Side-chain replacements in a minibinder for a GIY-YIG nuclease family protein

The target is a GIY-YIG nuclease family protein from Flavobacteriales.

Target sequence: MKSEIKYIELKTGYSDNGPAWIGIVSFSKTGRTLYFDGKAFQSLNGNGISGNYYEIESGDEYWISGVKKNQNDRHLSGGGKINIEKRVLSEYLQIINQTNLKEKDYDIIEVEEEIPTARINDIENQKHESESGIDINKRFLKPTEMTNDELKYFIDYYKDHSINGTYLKGRKNSRNTMNELIAEKENRKKKP

Starting binder sequence: SPLDLDELFRKARRYLRAAGFRGVSQEDFMMILVHFVQYHRRLREAGFDYEPFDLFARFLKDYR

The two are predicted to dock like this:
């Protein structure tokens, strides 16, 4: 698993004053998921309101980037100390070409857990389903427009979201769609 | 009124923000859009011809 020193900031929606960190970020095998401080993140692919990543469990938006040599990691007029992991301190000082940190700008911290093992299994299961060769965007199709392989895949997909979806209305909608897909699958068993 | 999916994808996060959604995961974002597309389709098939973005705003209000 690859890792890099990164700047991480929770986006609060007002100014760039949210909690911020400099620490080691680990990457999943595909590089699509980042791990830091017991949290897992995925790219918003430019679709964020204020950040470029979201934390998978909470949905909170974050800004995650490489650290800057000039120490201007907070954007605009943002302020507040940056929490720096003790284990990256030497590497960070080398990047910014300094011999010590300005105490007014940084707090040194330690983290105990880098990777949320239980959520890694959930994330890998999602990736496995995507890697079945089914284009996930086919979830927008009418049931009658799906192939038999797509029907099989999306019945399980919507079944999962009918149980594990974040929102009550979303779980109900997913169950309705699952039932529509099952009805289409059963209809196809009837000969023309 | 018919729903333009490209327009929906371009505008959707602003509508979510206006409805009070914060920190929505990419997966949740896409599920909300999928559910709305299906909802709009069912309504149109039943003969209801709502303006898509007015409908989307009301849909999101109930989703909280």
């Amino acid at each position: 698993m690859k890792s890099e020193i990164k700047y991480i900031e929770l986006k609060t929606g007002y100014s760039d004053n949210g909690p911020a960190w400099i620490g080691i970020v680990s990457f999943s095998k595909t590089g699509r998921t980042l791990y830091f401080d017991g949290k897992a993140f995925q790219s918003l692919n430019g679709n964020g309101i204020s950040g470029n990543y979201y934390e998978i469990e909470s949905g909170d938006e974050y800004w995650i980037s490489g650290v800057k040599k000039n120490q201007n990691d907070r954007h605009l007029s943002g302020g507040g100390k940056i929490n720096i992991e003790k284990r990256v301190l030497s590497e960070y000082l080398q990047i910014i070409n300094q011999t010590n940190l300005k105490e007014k700008d940084y707090d040194i911290i330690e983290v105990e857990e880098e990777i949320p093992t239980a959520r890694i299994n959930d994330i890998e299961n999602q990736k496995h389903e995507s890697e079945s060769g089914i284009d996930i965007n086919k979830r927008f199709l009418k049931p009658t427009e799906m192939t038999n392989d797509e029907l099989k895949y999306f019945i399980d997909y919507y079944k999962d979201h009918s149980i594990n979806g974040t929102y009550l209305k979303g779980r109900k909608n997913s169950r309705n769609t699952m039932n529509e897909l099952i009805a289409e699958k059963e209809n196809r068993k009837k000969k023309p | 009124s018919p729903l333009d999916l490209d327009e929906l994808f371009r505008k959707a996060r602003r509508y979510l923000r206006a409805a009070g959604f914060r920190g929505v995961s990419q997966e949740d974002f896409m599920m909300i859009l999928v559910h709305f597309v299906q909802y709009h389709r069912r309504l149109r098939e039943a003969g209801f011809d709502y303006e898509p973005f007015d409908l989307f705003a009301r849909f999101l209000k109930d989703y909280r």

All structures and binding effects here are computed rather than measured, and may be mistaken.

The first step, Glu27Leu in the binder's second helix, gives a much weaker predicted binder than the starting design. Glutamate hydrogen-bonds to the target's His161, whereas leucine only rests against it, and the binder shifts. A hydrophobic side chain may suit this polar spot poorly. Glu27 stays.

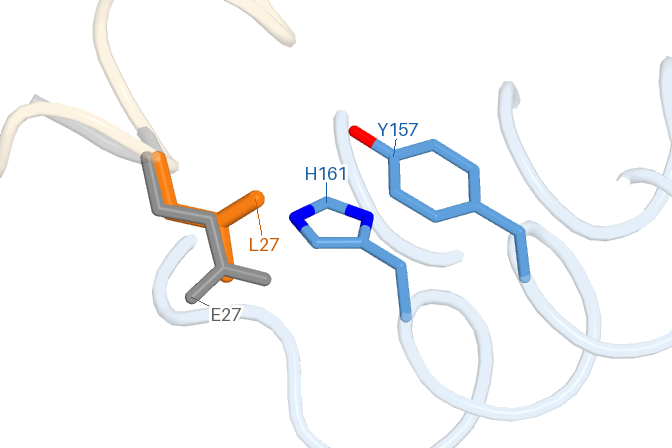
Glu27Leu beside the target's Tyr157 and His161, with the old side chain gray, the new one orange and target residues blue. In every panel, a dashed line is a polar contact in that particular model; the text follows the consensus of the predictions, so the two can differ.

Next come Asp28Ala and Met31Gln in the same helix, and the computed verdict is a large loss. Aspartate hydrogen-bonds to the target's Thr166 and touches Tyr167, while methionine lies against the target's Tyr157, Tyr158 and His161. The variant cannot be placed reliably, so its contacts are unknown and either replacement could be responsible.

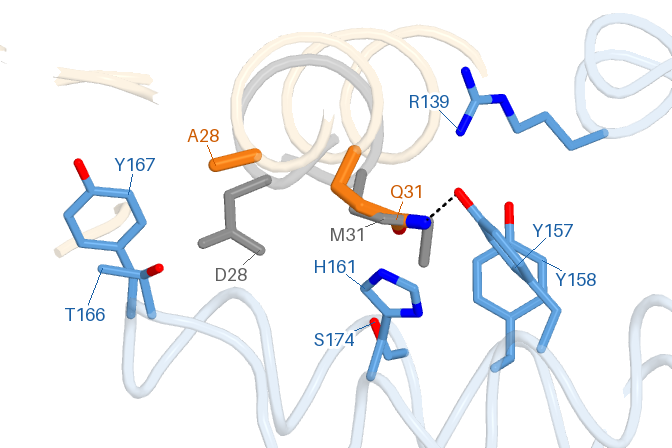
Asp28Ala and Met31Gln with the target's Tyr157, Tyr158, His161, Thr166 and Tyr167.

The binder bearing Ile32Leu and Gln38Ile is predicted to engage the target about as tightly as the starting design. Both lie in the second helix, where position 32 loses only a glancing contact. Isoleucine 38 still touches the target's Thr177 but gives up glutamine's hydrogen bonds to Tyr158 and Thr177. New contacts, including a salt bridge from binder Glu45 to target Lys142, may compensate. Neither replacement is kept.

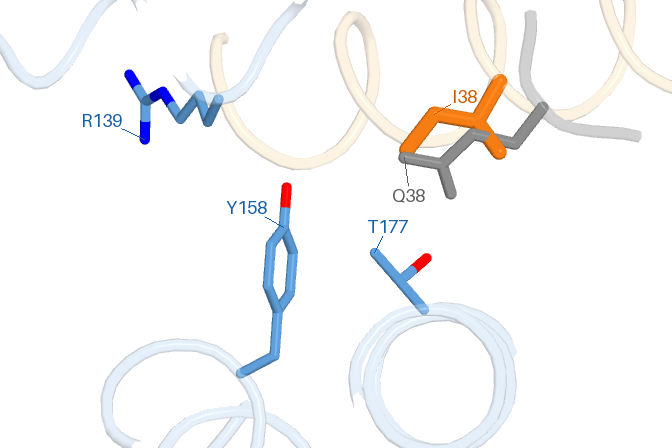
Gln38Ile with the target's Arg139, Tyr158 and Thr177.

With Met31Ser alone, the modelled interaction suffers. Serine merely grazes the target's Arg139 and Tyr157, and neighbouring binder residues lose contacts too. It is probably too short to replace methionine's flexible, nonpolar reach across the aromatic rings.

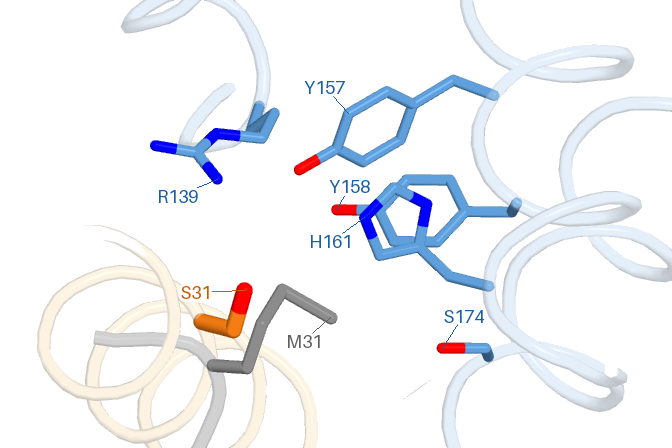
Met31Ser with the target's Arg139, Tyr157, Tyr158 and His161.

The Arg64Met variant, set against the starting design, is a stronger predicted binder. Arginine at the binder's C-terminus has no settled partner, but methionine lies against the target's Tyr167, plausibly covering nonpolar ring surface. Binder Phe21 leaves that tyrosine, while contacts form with the target's Gly48, Ile49 and Gly59. This becomes the best design so far.

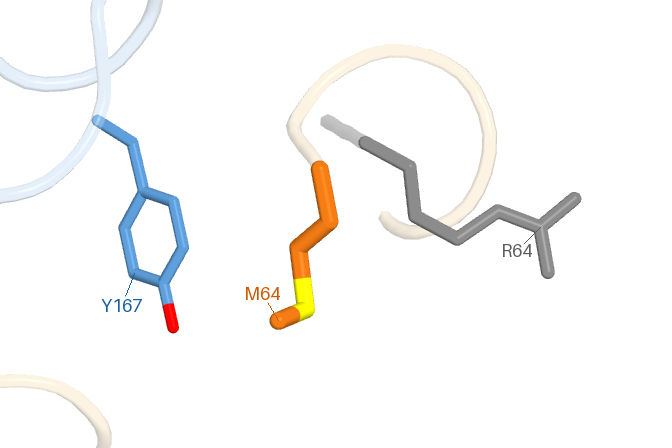
Arg64Met beside the target's Tyr167.

For Gln26Glu with Tyr63Leu, the computed verdict is a large loss. In the second helix, glutamate drops glutamine's contacts with the target's Leu44 and Gly59. In the tail, leucine retains tyrosine's contacts with the target's Tyr167 and Lys169 but misses Gly170, and the binder moves. Either the added charge or the missing ring could be the cause.

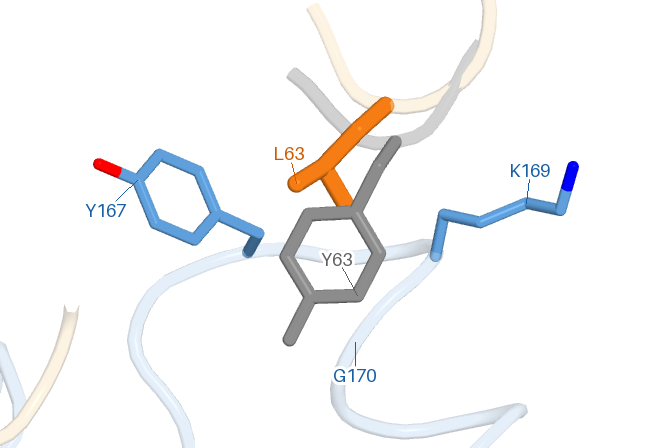
Tyr63Leu with the target's Tyr167, Lys169 and Gly170.

The binder bearing Arg22Gln is expected to hold the target about as tightly as the best design so far. This loop position loses its contact with the target's Gly13, which apparently contributes little. The replacement is not carried forward.

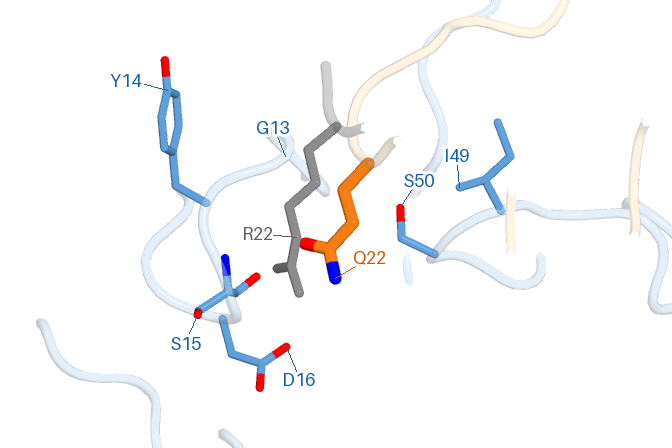
Arg22Gln near the target's Gly13, Tyr14, Ser15 and Asp16.

When Met31Gln is paired with His35Asn in the second helix, the predicted interaction suffers. Glutamine keeps the target's His161 but loses Tyr157 and Tyr158. Asparagine, like histidine, touches the target's Asn173 and hydrogen-bonds to Ser174, and it adds a bond to the Gly170 backbone. The serine result suggests that lost packing at position 31 is the cost, though this step cannot separate the two.

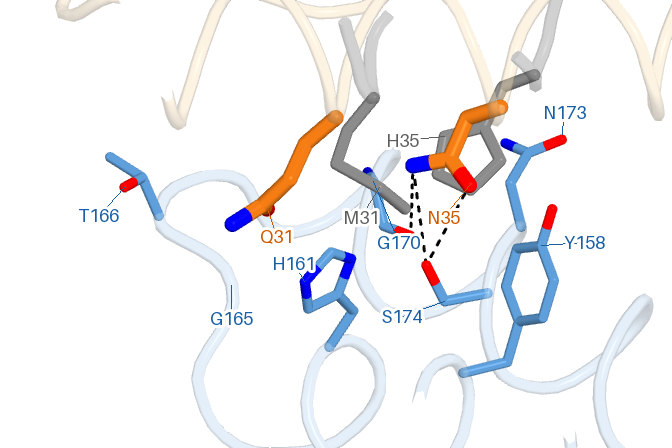
Met31Gln and His35Asn with the target's Tyr158, His161, Gly170, Asn173 and Ser174.

The variant with Glu27Ser and His35Gln is modelled as roughly equivalent to the best design so far, and is set aside. Serine gives up the hydrogen bond to the target's His161, while glutamine keeps the bond to target Ser174 and adds one to the Gly170 backbone. The effects may cancel, or the His161 bond may be dispensable.

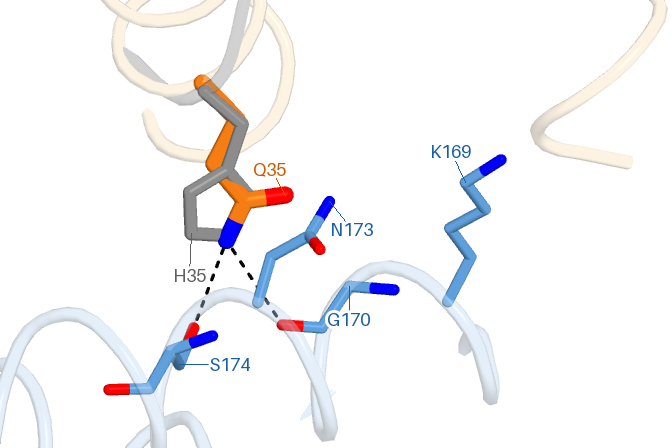
His35Gln with the target's Lys169, Gly170, Asn173 and Ser174.

The next step combines Pro2Glu and His35Asn, and the computed verdict is a large gain. Position 2, in the N-terminal loop, has no stable target contact before or after. Asparagine again bonds to the target's Gly170 backbone and Ser174. The binder resettles, bringing its Phe21 back to target Tyr167 and its Gln38 into hydrogen bonds with the backbone of target Arg139 and Phe140. A compact amide may seat the helix better when Met31 is present, although a contribution from Glu2 cannot be excluded. Both replacements are kept.

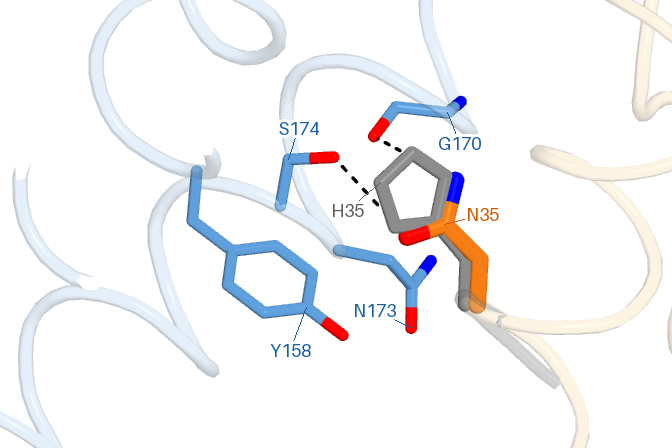
His35Asn with the target's Tyr158, Gly170, Asn173 and Ser174.

The binder bearing Leu5Lys and Val37Ile is predicted to engage the target far less tightly than the best design so far. Valine in the second helix touches the target's Phe140; in the shifted variant, isoleucine does not, and binder Met30 also leaves that ring. Position 5 has no steady partner on the target in either form. Extra bulk at 37 may fit badly, or lysine may unsettle the first helix.

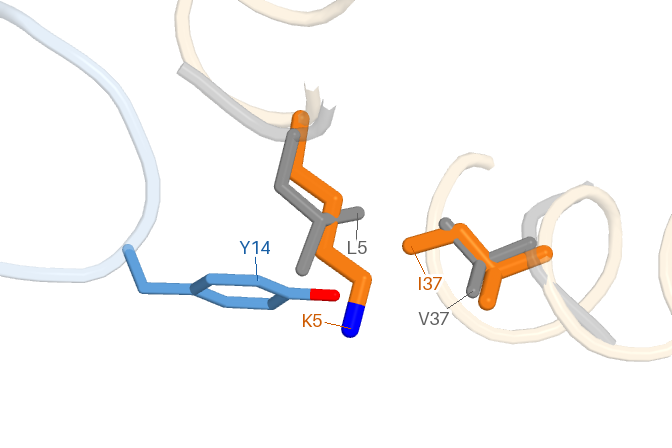
Leu5Lys and Val37Ile with the target's Tyr14.

With Phe21Met, the modelled interaction suffers. The loop phenylalanine rests on the target's Tyr167, whereas methionine finds no lasting contact and the binder shifts. An aromatic ring seems better suited to meeting the tyrosine from this position.

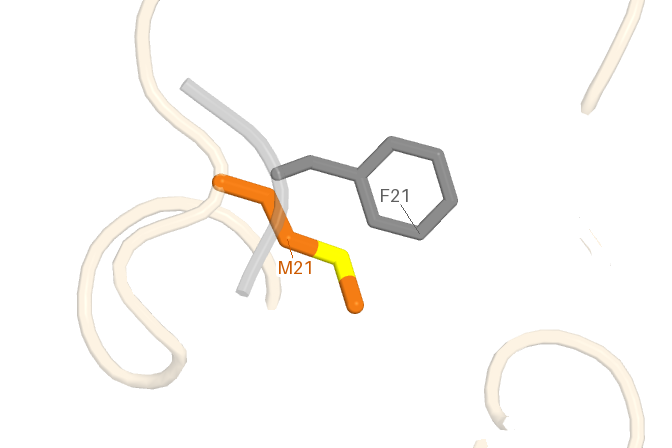
Phe21Met, with no target residue near enough to be drawn.

The variant with Glu7Lys and Leu16Ile, set against the best design so far, is a stronger predicted binder. Neither first-helix position steadily touches the target before or after. Binder Met30 gains a contact with target Arg139, but the contacts offer no clear explanation. Both replacements are carried forward.

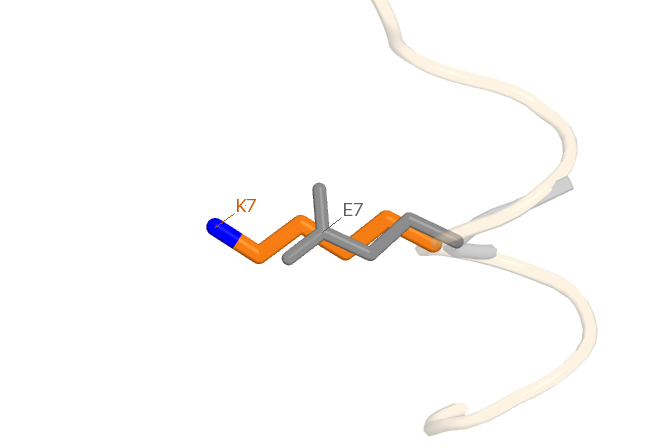
Glu7Lys, with no target residue near enough to be drawn.

For Arg41Leu with Asp49Asn, the computed verdict is a large loss. Arginine in the second helix lies against the target's Lys142 and forms a salt bridge with Glu180, while the loop aspartate has no regular target partner. The variant yields no trustworthy bound structure. Leucine's inability to pair with glutamate is a likely cause, though it is not tested alone.

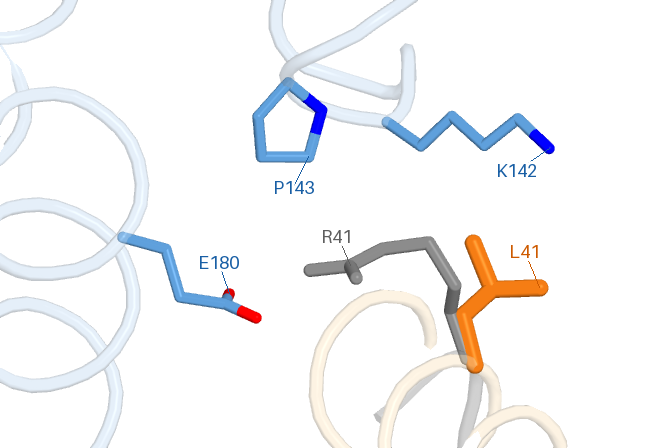
Arg41Leu, overlaid on the earlier pose, with the target's Lys142, Pro143 and Glu180.

The binder bearing Leu33Phe and Asn35Tyr is expected to hold the target much less tightly than the best design so far. Phenylalanine, like leucine, meets the target's Phe140. Tyrosine keeps the bond to target Ser174 and reaches Tyr158, but loses the Gly170 backbone bond. The binder shifts, its Phe9 and Phe21 leaving their aromatic partners, so the larger side chains may be displacing the second helix.

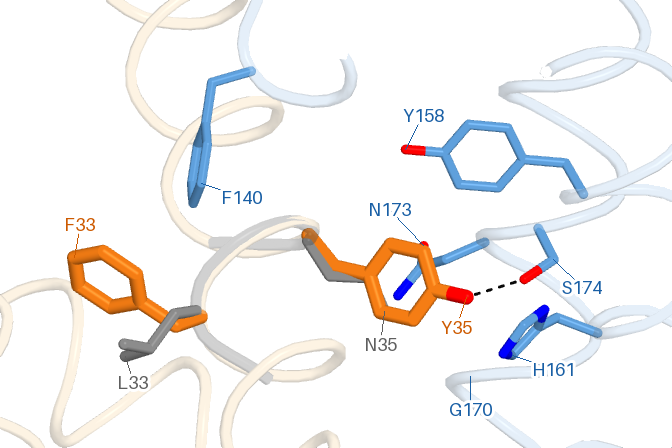
Leu33Phe and Asn35Tyr with the target's Phe140, Tyr158, Gly170 and Ser174.

The best design overall carries Pro2Glu, Glu7Lys, Leu16Ile, His35Asn and Arg64Met. Its interface is confidently modelled, and it is predicted to bind far better than the starting design.

Final binder sequence: SELDLDKLFRKARRYIRAAGFRGVSQEDFMMILVNFVQYHRRLREAGFDYEPFDLFARFLKDYM

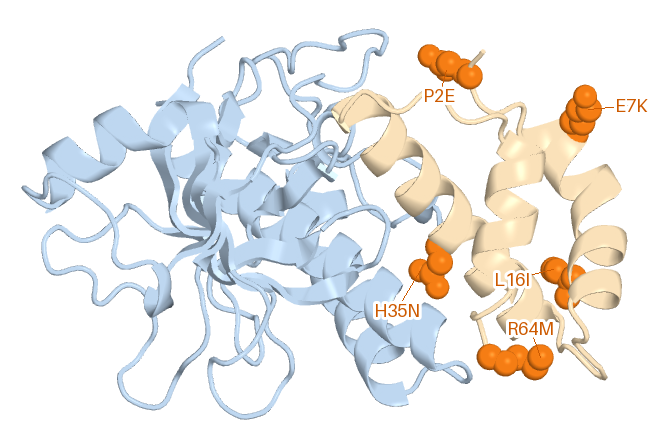
The final complex, with the target pale blue, the binder pale orange and the replaced side chains as orange spheres.

The predictions favor a binder whose second helix presents nonpolar side chains to the target's aromatic rings. Binder Met30, Leu33, Val34 and Val37, joined by Phe9, gather around target Phe140, and binder Met31 spans target Tyr157 and His161. The target's Tyr167 is best served by aromatic residues at binder positions 21 and 63 and methionine at 64.

Around this packing, the favored design places polar side chains. Binder Asp28 bonds to target Thr166, the small amide of binder Asn35 to target Gly170 and Ser174, and binder Arg41 and Arg42 pair with target Glu180. Binder Gln38 bonds to the target's backbone, although isoleucine is tolerated there in an earlier setting. The predictions argue against leucine at 27, a short polar residue at 31 and methionine at 21. On the less certain evidence of paired replacements, they also discourage added bulk at 33, 35 and 37, and removal of the binder's Asp28, Arg41 or Tyr63.